Interviewer: The target is the toxin HicA from Coriobacteriia: MVKRREVIDCLRRAGLHPTGGTNHEHWTDGTHFTQVPRHREISNQLFARIKRQAGITDETRDDEHVLHG

The starting minibinder is: SEFAMLNDPPEEHAETVSEILDLLNEILSKGFSVAELRIEEEELLRKVRKKIRGMSPKDQEKMLRFIRVAFRHRREAKAAA

The two are predicted to dock like this:
């Protein structure tokens, strides 16, 4: 589980901004569109889906994955 | 903002909305020309109409308008580049 704040921070760093929504908060950079639920905690699976929809690649995370060794 | 017109339907439609966002994001990320984006928009609208038939007429209209606004914004961004 991750905090919703961490998800929001991730989206802002990637250049997305919120556009509203009552049940889910919609985020976009004009090219990518995703939804963030208004729960305090977000599952890791849902966070991965949000990042994929936002166009946030795993290349930075892949670099961390392939450290070594 | 121009994308704020999307109010989520009841939870039974949330997965359909997410599937539509996946389709939209795929098209918008491919680097299509302005002319190609117009073709892709019409094709996506056709697919989406079938996916959203279970939604209220009001929600269907909102979804279709959202898609048209997203494509227009993308075309304008490419023209400004």
């Amino acid at each position: 589980m991750v905090k919703r704040r961490e998800v929001i921070d991730c989206l802002r760093r990637a250049g997305l901004h919120p556009t509203g929504g009552t049940n889910h908060e919609h985020w976009t950079d004009g090219t990518h569109f995703t939804q963030v639920p208004r729960h305090r905690e977000i599952s890791n699976q849902l966070f991965a889906r949000i990042k994929r929809q936002a166009g946030i690649t795993d290349e930075t995370r892949d670099d961390e994955h392939v450290l070594h060794g | 903002s121009e994308f704020a017109m999307l109010n989520d339907p009841p939870e039974e439609h949330a997965e359909t909305v997410s599937e539509i966002l996946d389709l939209l994001n795929e098209i918008l990320s491919k680097g299509f020309s302005v002319a190609e984006l117009r073709i892709e928009e019409e094709e996506l609208l056709r697919k989406v109409r079938k996916k959203i038939r279970g939604m209220s007429p009001k929600d269907q209209e909102k979804m279709l308008r959202f898609i048209r606004v997203a494509f227009r914004h993308r075309r304008e961004a490419k023209a400004a580049a």

All structures and binding effects here are computed predictions, not experimental measurements.

What does Leu28→Val do in the binder's first helix?

Designer: Predicted binding is weaker. Leucine rests against the target's Thr31 and Phe33, while the shorter valine reaches only Thr31. Binder Asn25 also loses its packing against Phe33, so poorer coverage of that ring probably explains the drop. Leu28 stays.

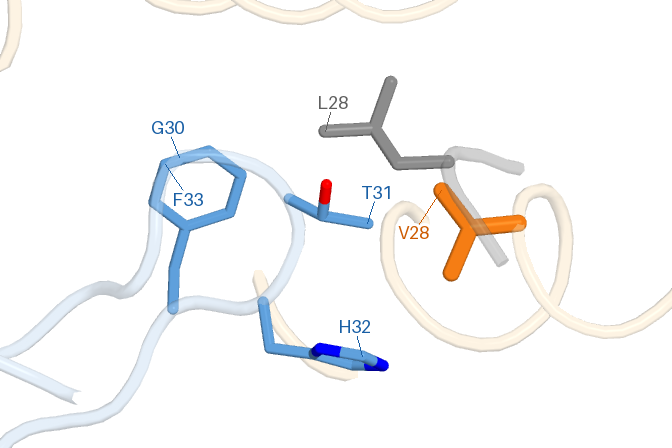
Leu28→Val beside target Gly30, Thr31, His32 and Phe33, with the old side chain gray, the new one orange and target residues blue. Dashes in these pictures mark polar contacts in a single prediction; the text counts only contacts that most of the models share.

Interviewer: And Lys47→Glu, in the second helix?

Designer: The charge reversal is predicted to be tolerated, with no real gain. Neither side chain makes steady contact with HicA. The starting design remains the template, meaning the best design so far.

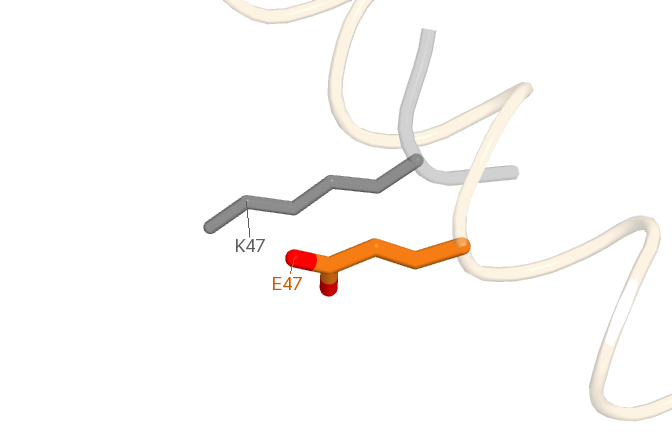
Lys47→Glu, with no target residue near enough to be drawn.

Interviewer: What about Arg74→Met, in the third helix?

Designer: Predicted binding is essentially unchanged. Either residue only grazes target Thr31, and the template keeps arginine.

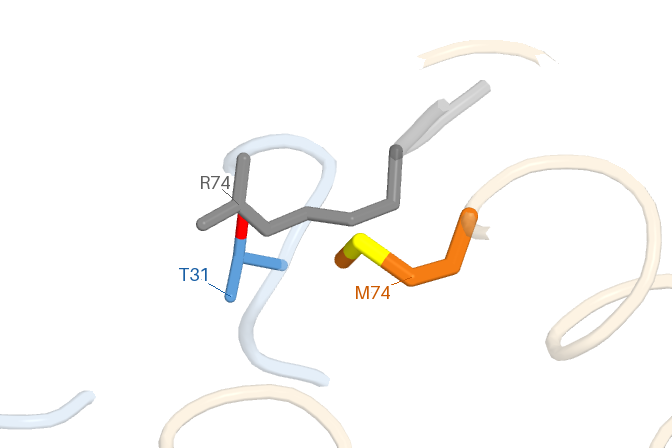
Arg74→Met near target Thr31.

Interviewer: Back in the first helix, how does Leu21→Met fare?

Designer: It comes out behind in the prediction and is dropped. Leucine lies across Phe33, Thr34 and Gln35 on a target strand, whereas the methionine variant cannot be placed reliably. Both residues are hydrophobic, so leucine's branched shape may be what matters.

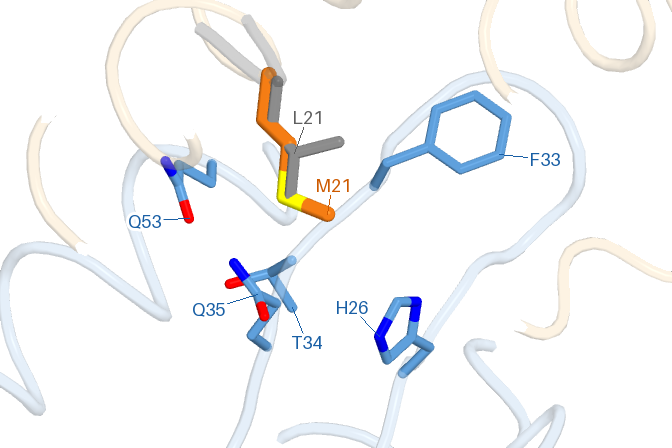
Leu21→Met among target His26, Phe33, Thr34, Gln35 and Gln53.

Interviewer: What happens with Leu6→Asn + Pro9→Arg + Val17→Ala + Phe66→Asn?

Designer: Together they are predicted to impair binding severely, so none is kept. In the template, Leu6 sits against target His26 and Phe66 against target Phe33, while Pro9 and Val17 just brush the target's Asn23 and Gln35. The variant has no dependable binding position. Making two hydrophobic contact residues polar is a plausible cause, but no mutation can be singled out.

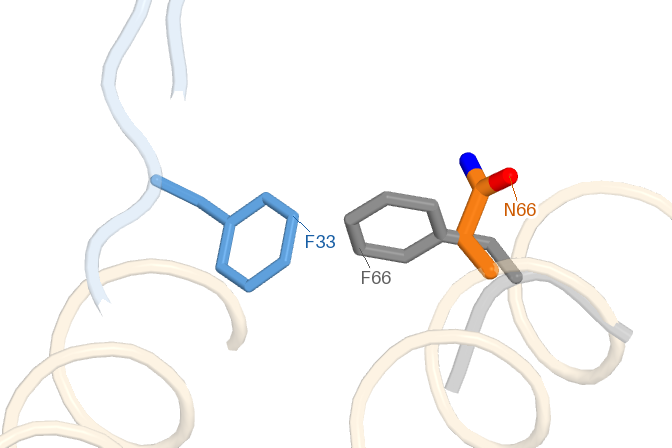
Phe66→Asn near target Phe33, with the variant overlaid on the template's pose.

Interviewer: And Ala4→His + Pro9→Asn + Asn25→Ser + Ala70→Tyr?

Designer: This variant is predicted to bind far more weakly, and its placement is uncertain. Binder Ala4 and Pro9 hardly touch HicA, but Asn25 nestles against target His32 and Phe33 and hydrogen-bonds to the backbones of Phe33 and Gln53. Binder Ala70 also meets Phe33. Serine may be too short for those bonds, or tyrosine too large for that space. The template stands.

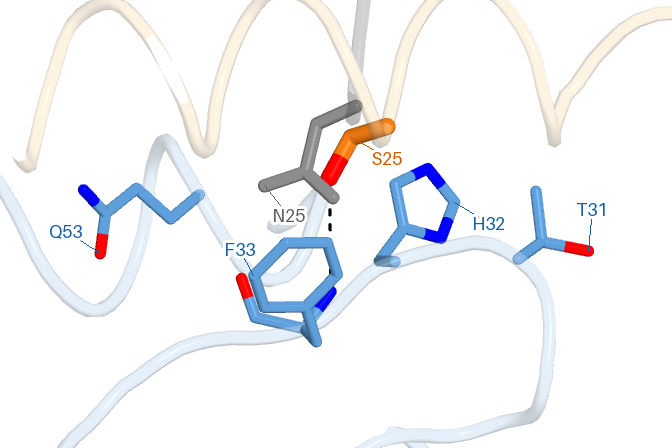
Asn25→Ser beside target Thr31, His32, Phe33 and Gln53.

Interviewer: How about Asn7→Gln + Pro9→Phe + Glu11→Pro + His73→Gln?

Designer: Predicted binding is much stronger, and this becomes the template. In the binder's N-terminal loop, Asn7 only skims target Thr22, whereas Gln7 hydrogen-bonds to target Thr19 and His26 and lies against the latter. Phe9 makes a backbone hydrogen bond to target Asn23, and Pro11 leans on Asn23 too, where Glu11 has no steady contact. In the third helix, Gln73 gives up a faint touch on target Gly30. The better-attached loop probably explains the gain, though the credit belongs to the set.

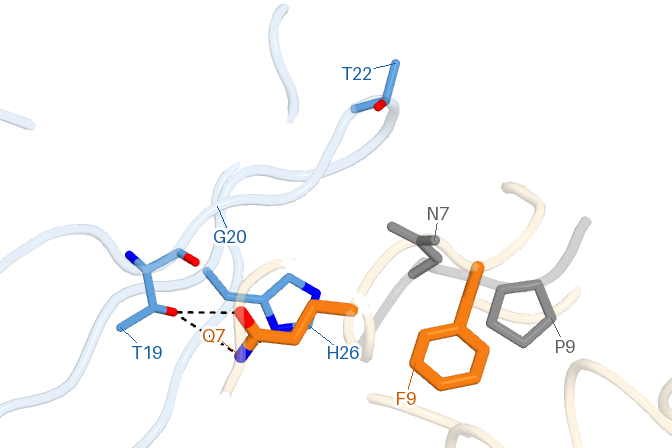
Asn7→Gln + Pro9→Phe with target Thr19, Gly20, Thr22 and His26.

Interviewer: On that template, what does Ala70→Phe do?

Designer: It is predicted to be highly damaging. Alanine's methyl group, on the third helix, fits against target Phe33, and with phenylalanine no convincing complex emerges. There is probably no room for a ring, which would also fit the earlier variant containing Tyr70. Alanine stays.

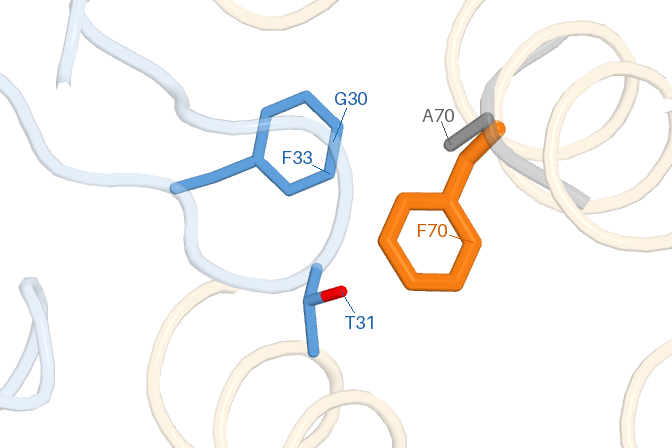
Ala70→Phe overlaid on the template's pose, near target Gly30, Thr31 and Phe33.

Interviewer: What of Pro11→Leu + Glu15→Ala + Leu24→Arg + Phe66→Tyr?

Designer: That variant comes out far behind in the prediction and is discarded. In the template, Pro11 touches target Asn23, Glu15 forms a salt bridge with target Arg49, and Leu24 and Phe66 press on target Phe33. The mutations remove the bridging acid and put charged or polar groups at hydrophobic contacts. Any of them could hurt, and the variant has no trustworthy structure to show which.

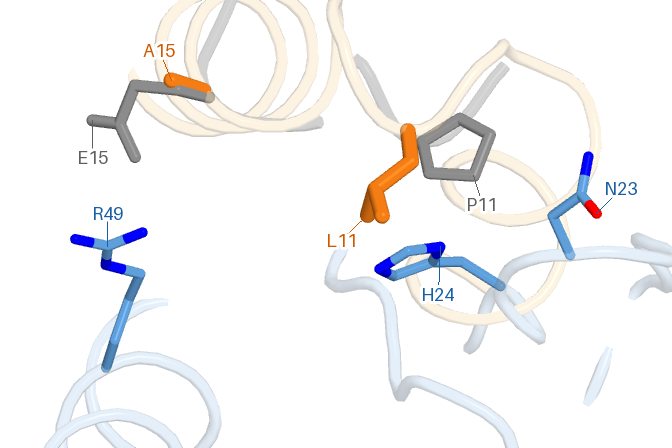
Pro11→Leu + Glu15→Ala overlaid on the template's pose, with target Asn23, His24 and Arg49.

Interviewer: And Pro11→Ala alone?

Designer: It is predicted to improve binding and joins the template. Alanine itself only brushes target Asn23 and His24, but contacts shift along the loop. Binder Ser1 now meets target Thr19, and binder Leu6 meets target His26. Binder Gln7 trades its hydrogen bonds to those two target residues for a backbone-to-backbone bond with Thr22. Removing proline's rigid ring may let the loop settle better.

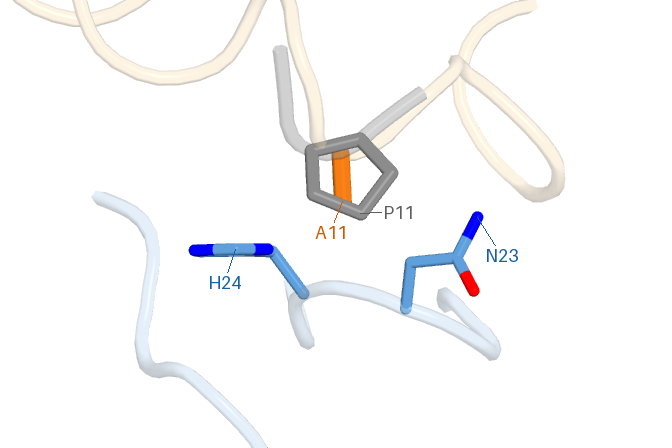
Pro11→Ala beside target Asn23 and His24.

Interviewer: What does Asp8→Gly do in the same loop?

Designer: Predicted binding is far weaker, so aspartate stays. It hydrogen-bonds to target Thr22, while the glycine variant has no well-defined placement. Losing the side chain may both remove an anchor and leave the loop too flexible.

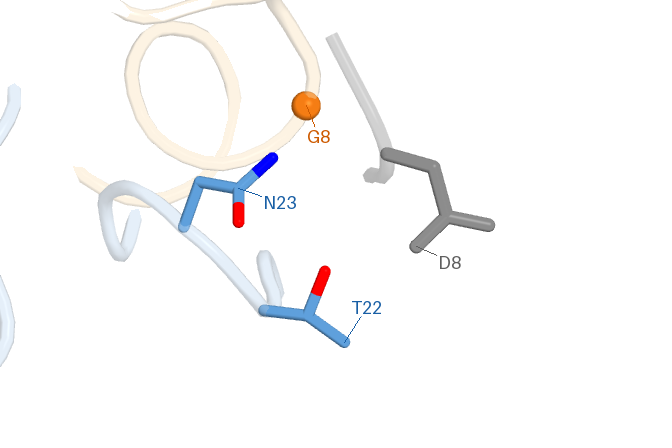
Asp8→Gly overlaid on the template's pose, near target Thr22 and Asn23.

Interviewer: How about Gln7→Asn, which restores the starting residue?

Designer: This variant is predicted to bind more tightly and becomes the template. Asparagine keeps glutamine's backbone bonds with target Thr22 and its contact with Gly21, then adds packing against Gly20 and a hydrogen bond to Gly21's backbone. The shorter amide seems to suit these glycines, which allow a close approach. Asn7 makes almost no contact in the starting design, so its value apparently depends on the surrounding loop.

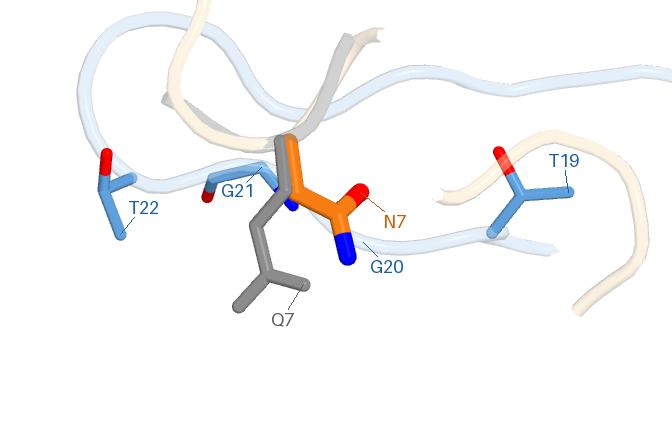
Gln7→Asn alongside target Thr19, Gly20, Gly21 and Thr22.

Interviewer: And Asn7→Arg?

Designer: The mutation is predicted to impair binding greatly, and Asn7 is retained. Asparagine's close fit along target Gly20 to Thr22 gives way to an uncertain binding mode. A long, charged side chain probably cannot reproduce that short-range geometry.

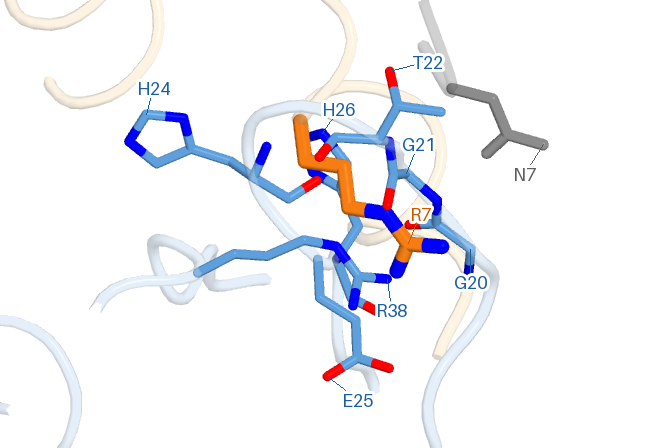
Asn7→Arg overlaid on the template's pose, with target residues including Gly20, Gly21, Thr22 and His26.

Interviewer: In the first helix again, what about Leu21→Gly?

Designer: Predicted binding is much weaker, and the template keeps leucine. Leu21 covers target Phe33 and Thr34, while the glycine variant cannot be positioned with confidence. Glycine offers no side chain and may loosen the helix. With methionine also behind, the site seems to need both leucine's bulk and its shape.

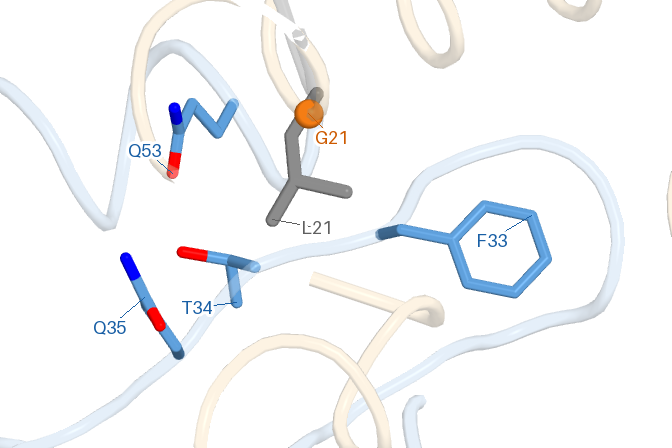
Leu21→Gly overlaid on the template's pose, near target Phe33, Thr34, Gln35 and Gln53.

Interviewer: What happens with Ala11→Met?

Designer: It falls far behind in the prediction, so alanine stays. In this template Ala11 rests on target Asn23, and methionine reaches His24 as well. However, binder Asn7 leaves target Gly20 for Thr19 and His26, while binder Ser1 and Leu6 lose their contacts with those two. This resembles the loop with Pro11, suggesting that the extra local contact costs a better overall arrangement, though it doesn't fully explain so large a drop.

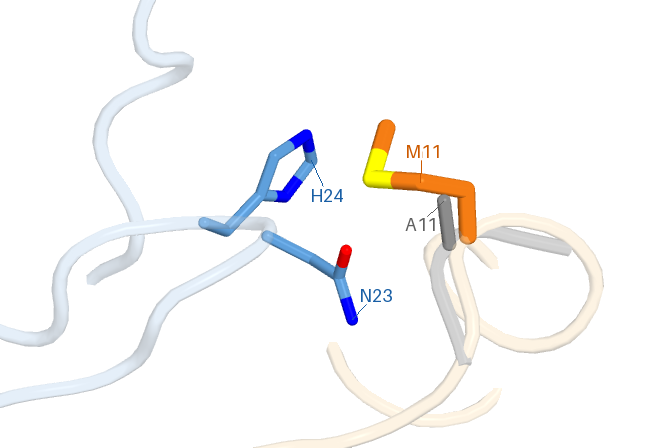
Ala11→Met beside target Asn23 and His24.

Interviewer: And Ser1→His + Phe3→Leu + Glu15→Trp + Asp22→Arg?

Designer: The combination is predicted to be very damaging and is not kept. In the template, Ser1 and Phe3 touch target Thr19, with Phe3 also on target Phe33. Binder Glu15 and Asp22 form salt bridges with target Arg49 and Arg52, and Asp22 hydrogen-bonds to target Gln53. The variant's placement is unreliable. Removing both acids and facing an arginine with another is a plausible cause, but no mutation is isolated.

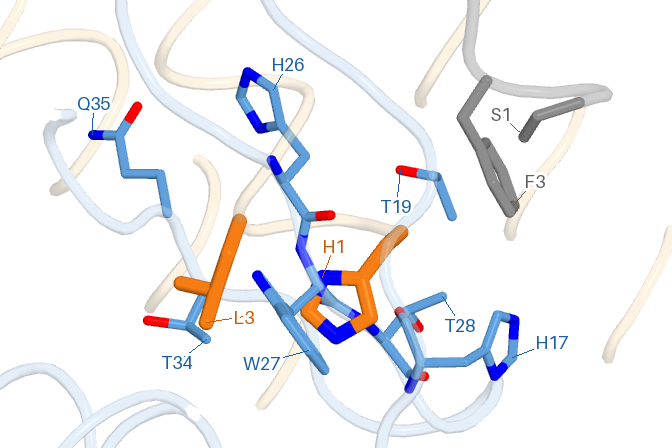
Ser1→His + Phe3→Leu overlaid on the template's pose, with target residues including His17, Thr19, His26 and Thr28.

Interviewer: Which design is best overall?

Designer: The template reached with Gln7→Asn, which is predicted to bind far more tightly than the starting design. Its net mutations are Pro9→Phe + Glu11→Ala + His73→Gln, and its sequence is: SEFAMLNDFPAEHAETVSEILDLLNEILSKGFSVAELRIEEEELLRKVRKKIRGMSPKDQEKMLRFIRVAFRQRREAKAAA

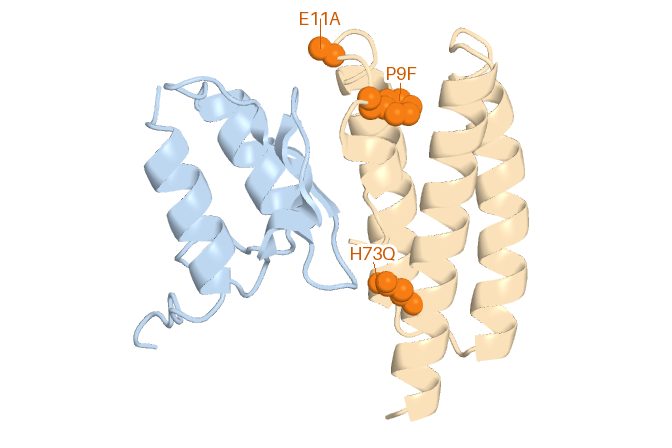
The final complex, with HicA pale blue, the binder pale orange and the side chains that differ from the start as orange spheres.

Interviewer: What does HicA want from a binder?

Designer: The predictions favor a snug hydrophobic cluster around target Phe33, with leucines at binder positions 21 and 28 and a small alanine at 70. Binder Phe3, Leu24 and Phe66 complete it, Asn25 bonds to the target's backbone, and acids at 15 and 22 pair with target Arg49 and Arg52, though these six are tested only in combinations.

Along target Gly20 to Asn23, the predictions favor a close-fitting binder loop, with a short amide at 7, aspartate at 8, a backbone bond from Phe9 and alanine at 11. They argue against shrinking or reshaping Leu21 and Leu28, and against a ring at 70, arginine at 7, glycine at 8 or bulk at 11.